The target was cyanophycinase, with this sequence: MSENTKGKLVIIGGAEDKEGKCEILRKVVHLSGKENSRIVVMTTATERPEEVGSLYKKIFKRLGVKTVDIVNINARAEASNEEYTQLINEATCIFFTGGDQLRITSLLGGTDIYKSLHDAYQRGALIVGTSAGASAMSSNMIVEGSNDDAAKLCTLNMAPGLSLLNEVIIDQHFAQRGRIGRLMSAVAQNPHMLGVGIDEDTAITVEGDNFYVIGSQSVTVVDGMCLSHTNVSELMPEEPLALTNVKLHILPKGYGFDLISREPKIIQKESTKEEEIQ

The starting minibinder had this sequence: SERERRERFARLYRRAVEESAYQFQLYIEPIREADDPEEIIWLLEMAFFMLYQMLKFARRAGGGDPEAIRLVLEAAQELWRAYQRFLRRLRRR

Folding the sequences together gives this model.
């Protein structure tokens, strides 16, 4: 039985440009329906919901969105509020702010809001997450782990995410906080999972079984499916990690990735060339 | 020394068990006030996920760390009690 087309995701590595070109947020508005967008800003992750909610509302209004609502949930009991579920049911985009990703899943998981979110995604709504919100998009998310560029075993605390993108481990603020080491450790411990590190002011747009890179920096993909050897099960923390036959992809804007075949895509944009000339 | 290294390793993984136990509580505590069976099942599943992670870390702590074992057993008991309470609620419905 064929299911209807799922929605799209925009998964942002954090620190997206809010004042200059705003490439990522303009893409969010475009994918949300432009002037017909109905954006719900979820401030669940942040300890400053009024400040952060107002910021994104101003930005989206400035970018031409007429309908922007803020949903702030601080307790699980609030995640059954009929007004909030109605806003999500009518939304063309649900946008998760940064903060603490554990708050997103622990407050929303299994609730009416969680169900409405998944229904909206299946209906075709755009789901967006930045920073902590990005991490929460996957089925398994990193909650805690050391930042280190060196490939060393690190103690990773994982938690369930929102399960909008399965079999992928998302890491955010990736290059800027030196997180390649912990992503390699996560993949070594979970070699079936695809590691995806997203730099600041960079995002992936997920459509069906593919993603495409937008923004100013890079996305790092760590694929351990063909891993031939690792010492991960024998290490103490901070000891050097051995990983052999791991595929690494570095994908900037204009590149994509097939999540099923695990093959990179090189995207030639003929319409982009015409726009640049003109 | 080798013994000293094992003790540091055990302490680090014990802290990982403690963090997972904190996360376990985030899923187990709301079950007391939840009425929706689908929500309760989701919470139980997530609590089990955290218990499994605690077990993995406890094994890496050397498998004999008394504090890590205690935390695992306490979480397992809480999960069992929450499951039993859930079953009783279903029968009343």

All the structures and binding effects described here were computed, and none was measured.

We begin with a candidate that combined Phe9Met, Gln23Leu and Tyr27Asn in the binder's first helix. Phe9 had rested on target Met236 and Pro237, Gln23 on target Leu102, and Tyr27 on target Ser106 and Pro160. The trio was predicted to diminish binding and was dropped. No reliable bound arrangement emerged, so contacts could not explain the result or single out a substitution.

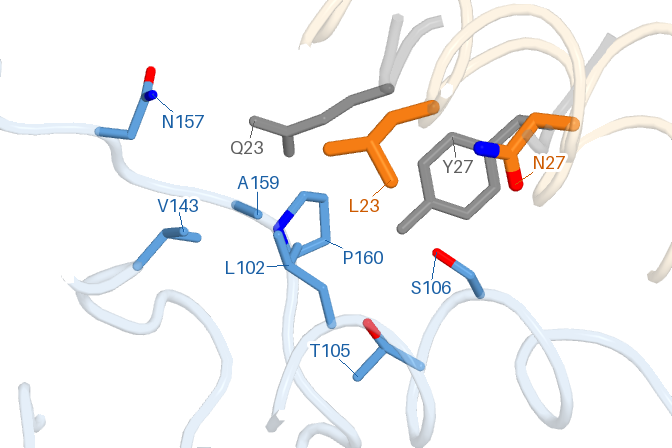
Gln23Leu and Tyr27Asn, with old side chains gray, new ones orange, and target residues, including Leu102, Ser106 and Pro160, blue. Each close-up shows one of several predicted models, with close polar atoms joined by dashes; a bond that most other predictions lack is treated as absent in the text.

The next candidate paired Leu12Tyr with Gln53Glu. Leu12 had touched target Pro237, while Gln53, in the second helix, lay against target Met158 and hydrogen-bonded to its backbone. This design was predicted to bind more tightly and became the parent sequence. Tyr12 kept the proline contact and added packing and a hydrogen bond with target Thr155, whereas Glu53 only grazed target Leu156 and Met158. The tyrosine's reach and hydroxyl offered a plausible explanation, though neither substitution was tested alone.

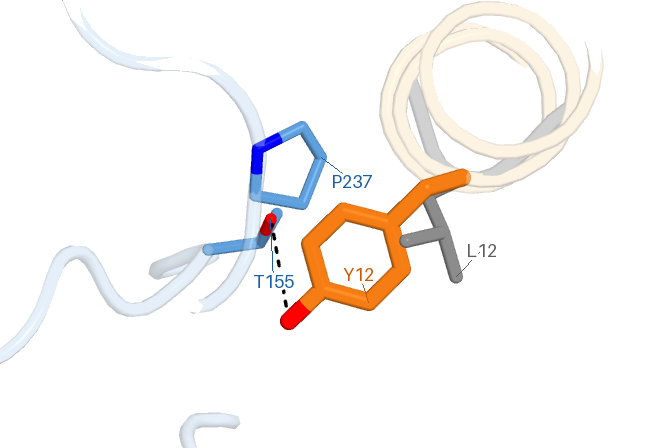
Leu12Tyr beside target Thr155 and Pro237.

Glu19Lys reversed a first-helix charge that had sat close to the target's negative Glu144. It was predicted to boost binding, and it was kept. Lys19 formed a salt bridge with that glutamate and leaned on target Asn157, so the gain probably came from replacing repulsion with attraction.

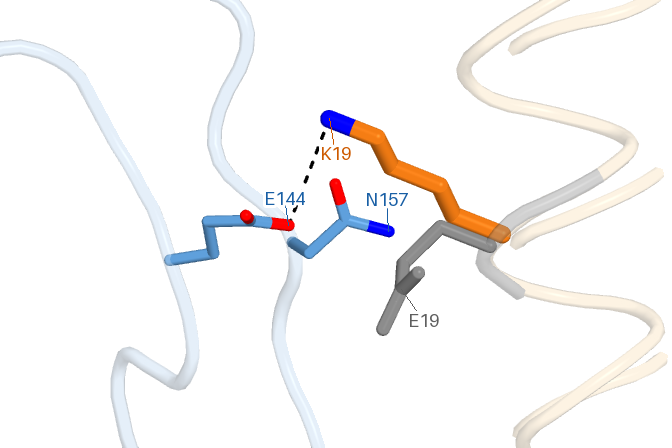
Glu19Lys with target Glu144 and Asn157.

One helical turn along came Gln23Ile. In the parent sequence, Gln23 only brushed target Leu102, Val143 and Asn157 through Ala159. Tighter binding was predicted, and the isoleucine stayed. It settled against target Leu102 and Val143, while binder Ser20 and the Ala16 backbone gained hydrogen bonds to target Asn157, and binder Tyr27 gained one to target Thr105. A branched hydrocarbon seemed to suit this greasy patch and help seat the helix.

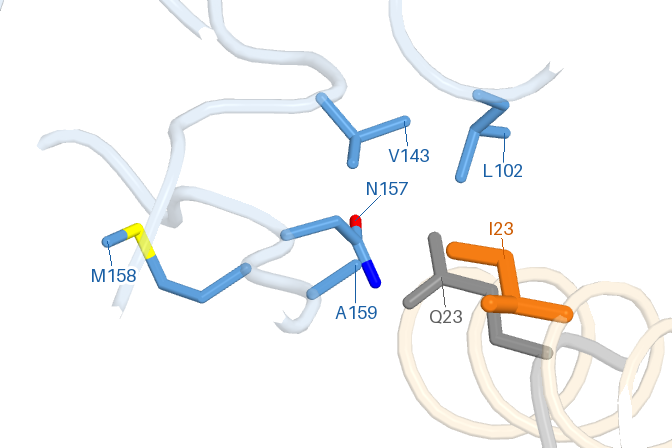
Gln23Ile among target Leu102, Val143, Asn157, Met158 and Ala159.

Phe9Val and Asp36Thr arrived together. Phe9 lay on target Met236 and Pro237, and Asp36, in a binder loop, formed a salt bridge with target Lys115 while sitting near the like-charged target Asp112. Predicted binding hardly moved, so the parent sequence stood. Val9 held both contacts, suggesting that the ring was dispensable. Thr36 had no lasting partner, and binder Glu38 also lost its bridge to target Lys115, so lost attraction may have offset the relief from repulsion.

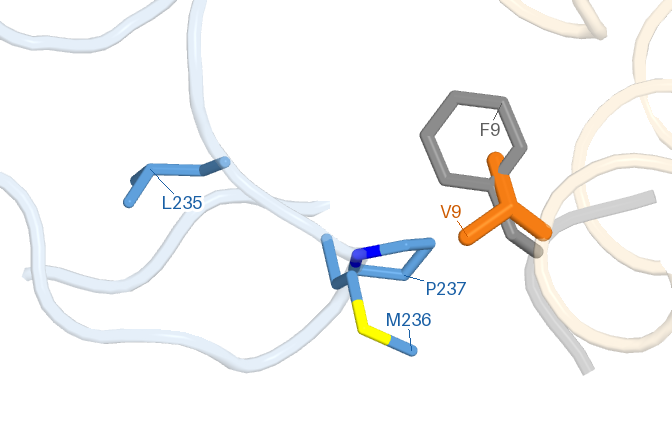
Phe9Val near target Leu235, Met236 and Pro237.

Arg85Glu altered a third-helix residue with no regular target contact. The candidate was predicted to bind about as well as before and was set aside. Glu85 found no partner either, presumably lying too far away for its charge to matter.

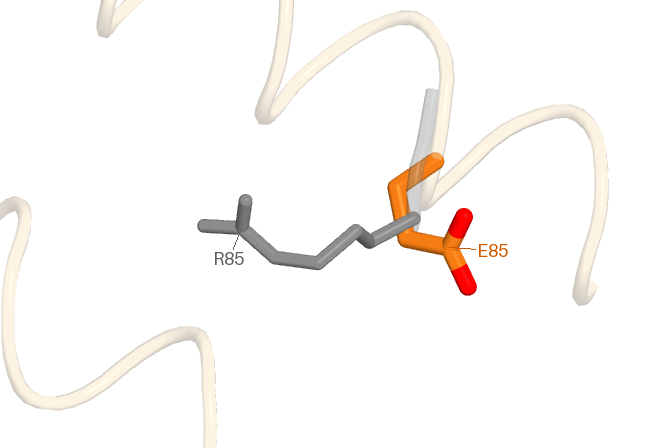
Arg85Glu, with no target residue close enough to draw.

Another candidate carried Phe9Lys, Ala16Lys and Ala47Ser. Phe9 still touched target Met236 and Pro237, Ala16 bonded through its backbone to target Asn157, and Ala47, in the second helix, had no stable target contact. Together they were predicted to boost binding, and all three entered the parent sequence. Lys9 retained the methionine contact, and Ser47 remained unengaged. Lys16 kept its backbone bond, lay along target Thr155 and hydrogen-bonded to that residue's backbone. Binder Tyr13 also shifted from target Pro237 to a hydrogen bond with Thr155. This richer network may have helped, although the three effects could not be separated.

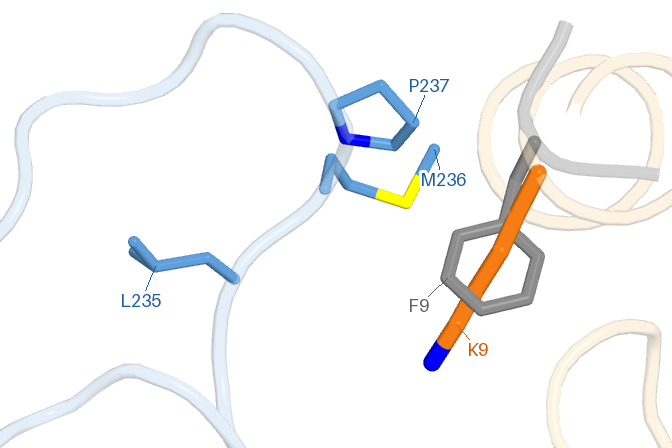
Phe9Lys alongside target Leu235, Met236 and Pro237.

Ile69Ala shortened a third-helix side chain that had no consistent contact with the target. Binding was predicted to stay much the same, and the parent sequence was retained. Ala69 was equally uninvolved, as one might expect away from the interface.

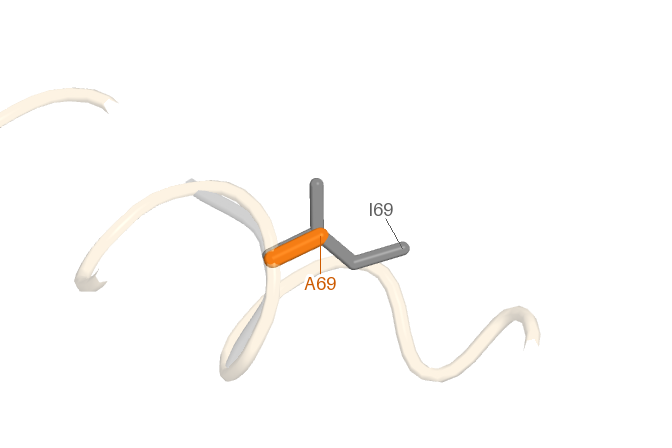
Ile69Ala, with no target residue within drawing range.

Lys16Gln replaced the lysine that lay along target Thr155 and bonded to both its backbone and target Asn157. This candidate was predicted to bind more weakly, so Lys16 remained. Gln16 hydrogen-bonded to Asn157 but left Thr155, and binder Tyr12 and Tyr13 lost their hydrogen bonds to that threonine too. Contacts gained elsewhere evidently did not compensate. Lysine's long chain and terminal amine probably helped hold this cluster together.

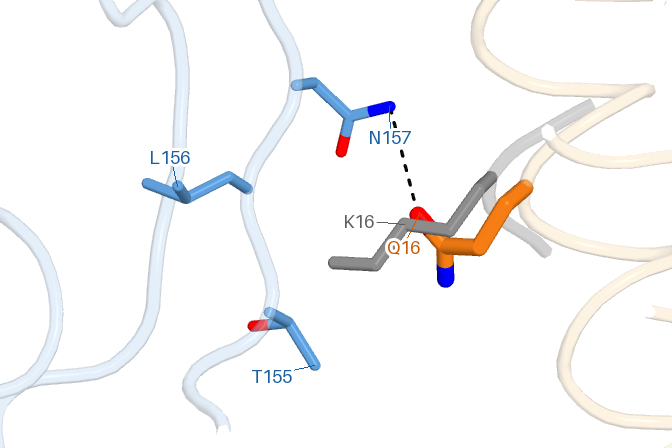
Lys16Gln with target Thr155, Leu156 and Asn157.

Ala82Lys placed a charge on the third helix, where the alanine had no persistent target partner. The prediction was essentially unchanged, and the substitution was not kept. Lys82 likewise made no lasting contact, which likely explained the indifference.

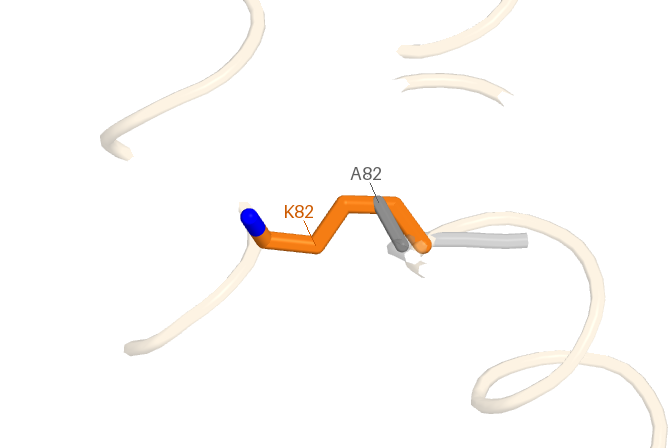
Ala82Lys, with no target residue near enough to show.

Next came Arg5Trp in the first helix, with Glu39Lys and Met50Gln in the second. Arg5 had touched target Met236 and formed a salt bridge with target Glu239. Glu39 had bridged to target Arg76 and rested on target Gly110, and Met50 had contacted target Ala159. The combination was predicted to diminish binding sharply and was discarded. Trp5 kept only the methionine contact, and Gln50 bonded to the backbone of target Met158. Lys39 lay on target Gly110 and Thr111 and paired with target Asp112, while binder Leu43 lost touch with target Arg76. Letting go of that arginine may have been costly despite the new bridge, but the other substitutions could have contributed.

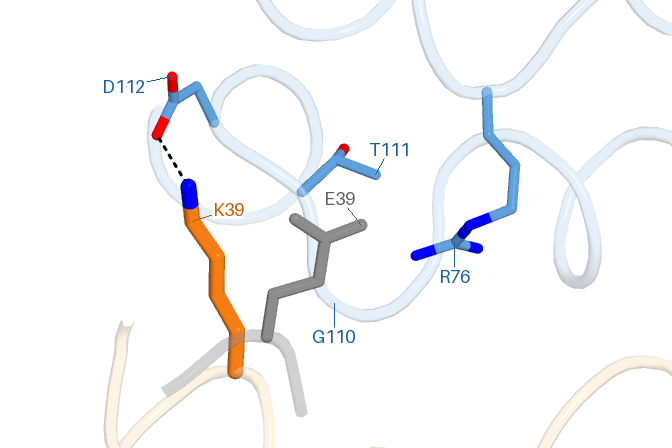
Glu39Lys amid target Arg76, Gly110, Thr111 and Asp112.

Arg5Lys then changed only the arginine that met target Met236 and Glu239. Predicted binding held roughly level, leaving Arg5 in the parent sequence. Lys5 preserved the packing without the salt bridge, which suggested that this bridge mattered little.

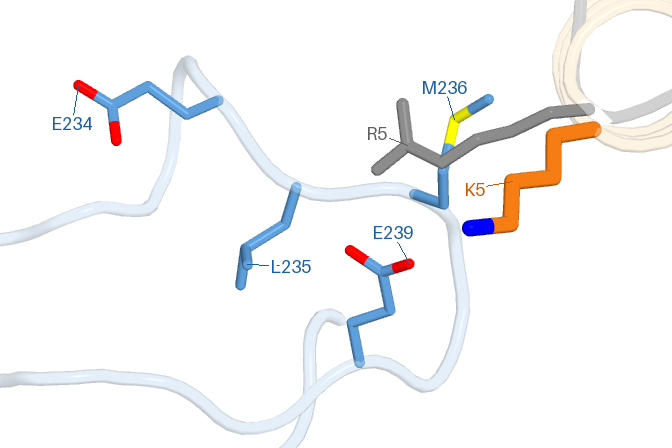
Arg5Lys near target Glu234, Leu235, Met236 and Glu239.

Ser1Gly, Glu45Lys and Met46Ala made up the following candidate. Neither Ser1, at the binder's tip, nor Glu45, in its second helix, had a settled target contact, while Met46 pressed on target Pro160. The design was predicted to bind more tightly, and all three substitutions were carried forward. Gly1 and Lys45 stayed unengaged, and Ala46 scarcely reached the proline. Elsewhere, binder Trp42 gained a hydrogen bond to target Tyr114, binder Tyr27 packed against target Thr105, and binder Lys19 regained its intermittent bridge to target Glu144. A smaller residue at 46 perhaps let its neighbors settle, though no candidate isolated that effect.

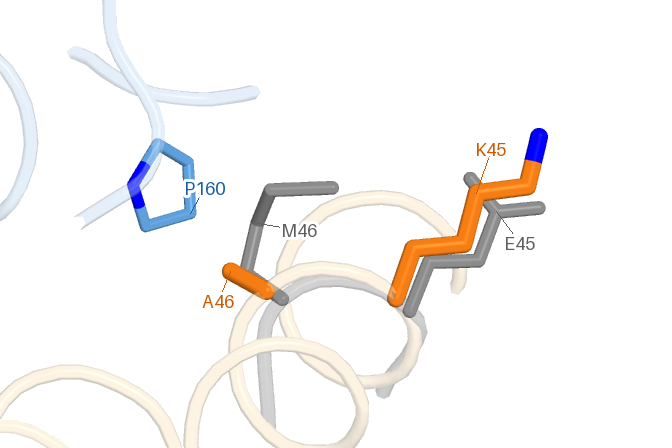
Met46Ala and Glu45Lys, shown with target Pro160.

A further candidate combined Arg5Ala, Tyr13Val and Leu43Lys. Arg5 had engaged target Met236 and Glu239, Tyr13 had packed and hydrogen-bonded with target Thr155, and Leu43 had lain against target Arg76. Weaker binding was predicted, and none was adopted. Ala5 lost its hold, and Val13 touched target Pro237 instead of the threonine. Lys43 bonded to the backbone of target Gly109 but brought a positive charge close to Arg76. That repulsion and the lost contacts were all plausible contributors.

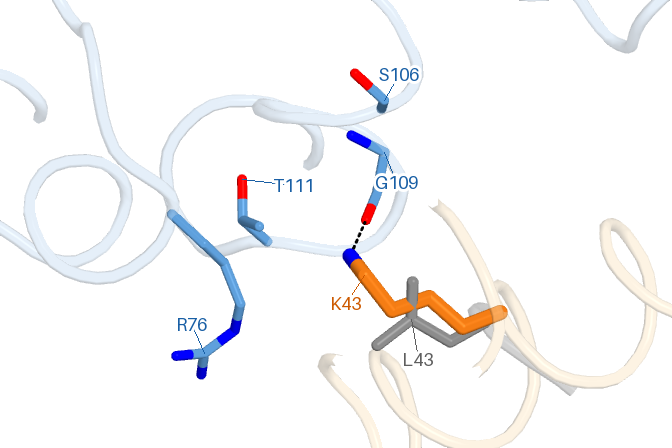
Leu43Lys with target Arg76, Ser106, Gly109 and Thr111.

The best design overall therefore carried Ser1Gly, Phe9Lys, Leu12Tyr, Ala16Lys, Glu19Lys, Gln23Ile, Glu45Lys, Met46Ala, Ala47Ser and Gln53Glu. It was predicted to bind far more tightly than the starting minibinder, and its sequence was: GERERRERKARYYRRKVEKSAYIFQLYIEPIREADDPEEIIWLLKASFFMLYEMLKFARRAGGGDPEAIRLVLEAAQELWRAYQRFLRRLRRR

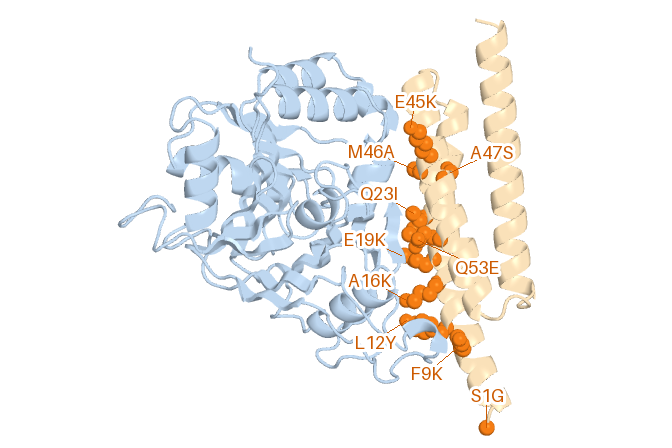
The whole final complex, with the target pale blue, the binder pale orange, and side chains that differ from the start as orange spheres.

So what did this target want? Along the binder's first helix, the predictions favored a long hydrogen-bond donor, lysine, at 16 for target Thr155, a positive charge at 19 opposite target Glu144, and a hydrophobic isoleucine at 23 against target Leu102 and Val143. Single substitutions supported each of these. With less direct evidence, they favored tyrosines, able both to pack and to hydrogen-bond, at 12 and 13 around target Thr155 and at 27 beside target Thr105.

On the second helix, the favored design met target Arg76 with an acid at 39 and a nonpolar side chain at 43, and had a small residue at 46. Its aromatic Trp42 and Phe49 covered the surfaces around target Gly109 and Pro160, respectively, though neither was varied.

The predictions argued against an acid at 19 or glutamine at 16 or 23 and, more tentatively, against positive charges near target Arg76 or replacing the tyrosines at 13 and 27. The third-helix substitutions, away from the target, made little predicted difference.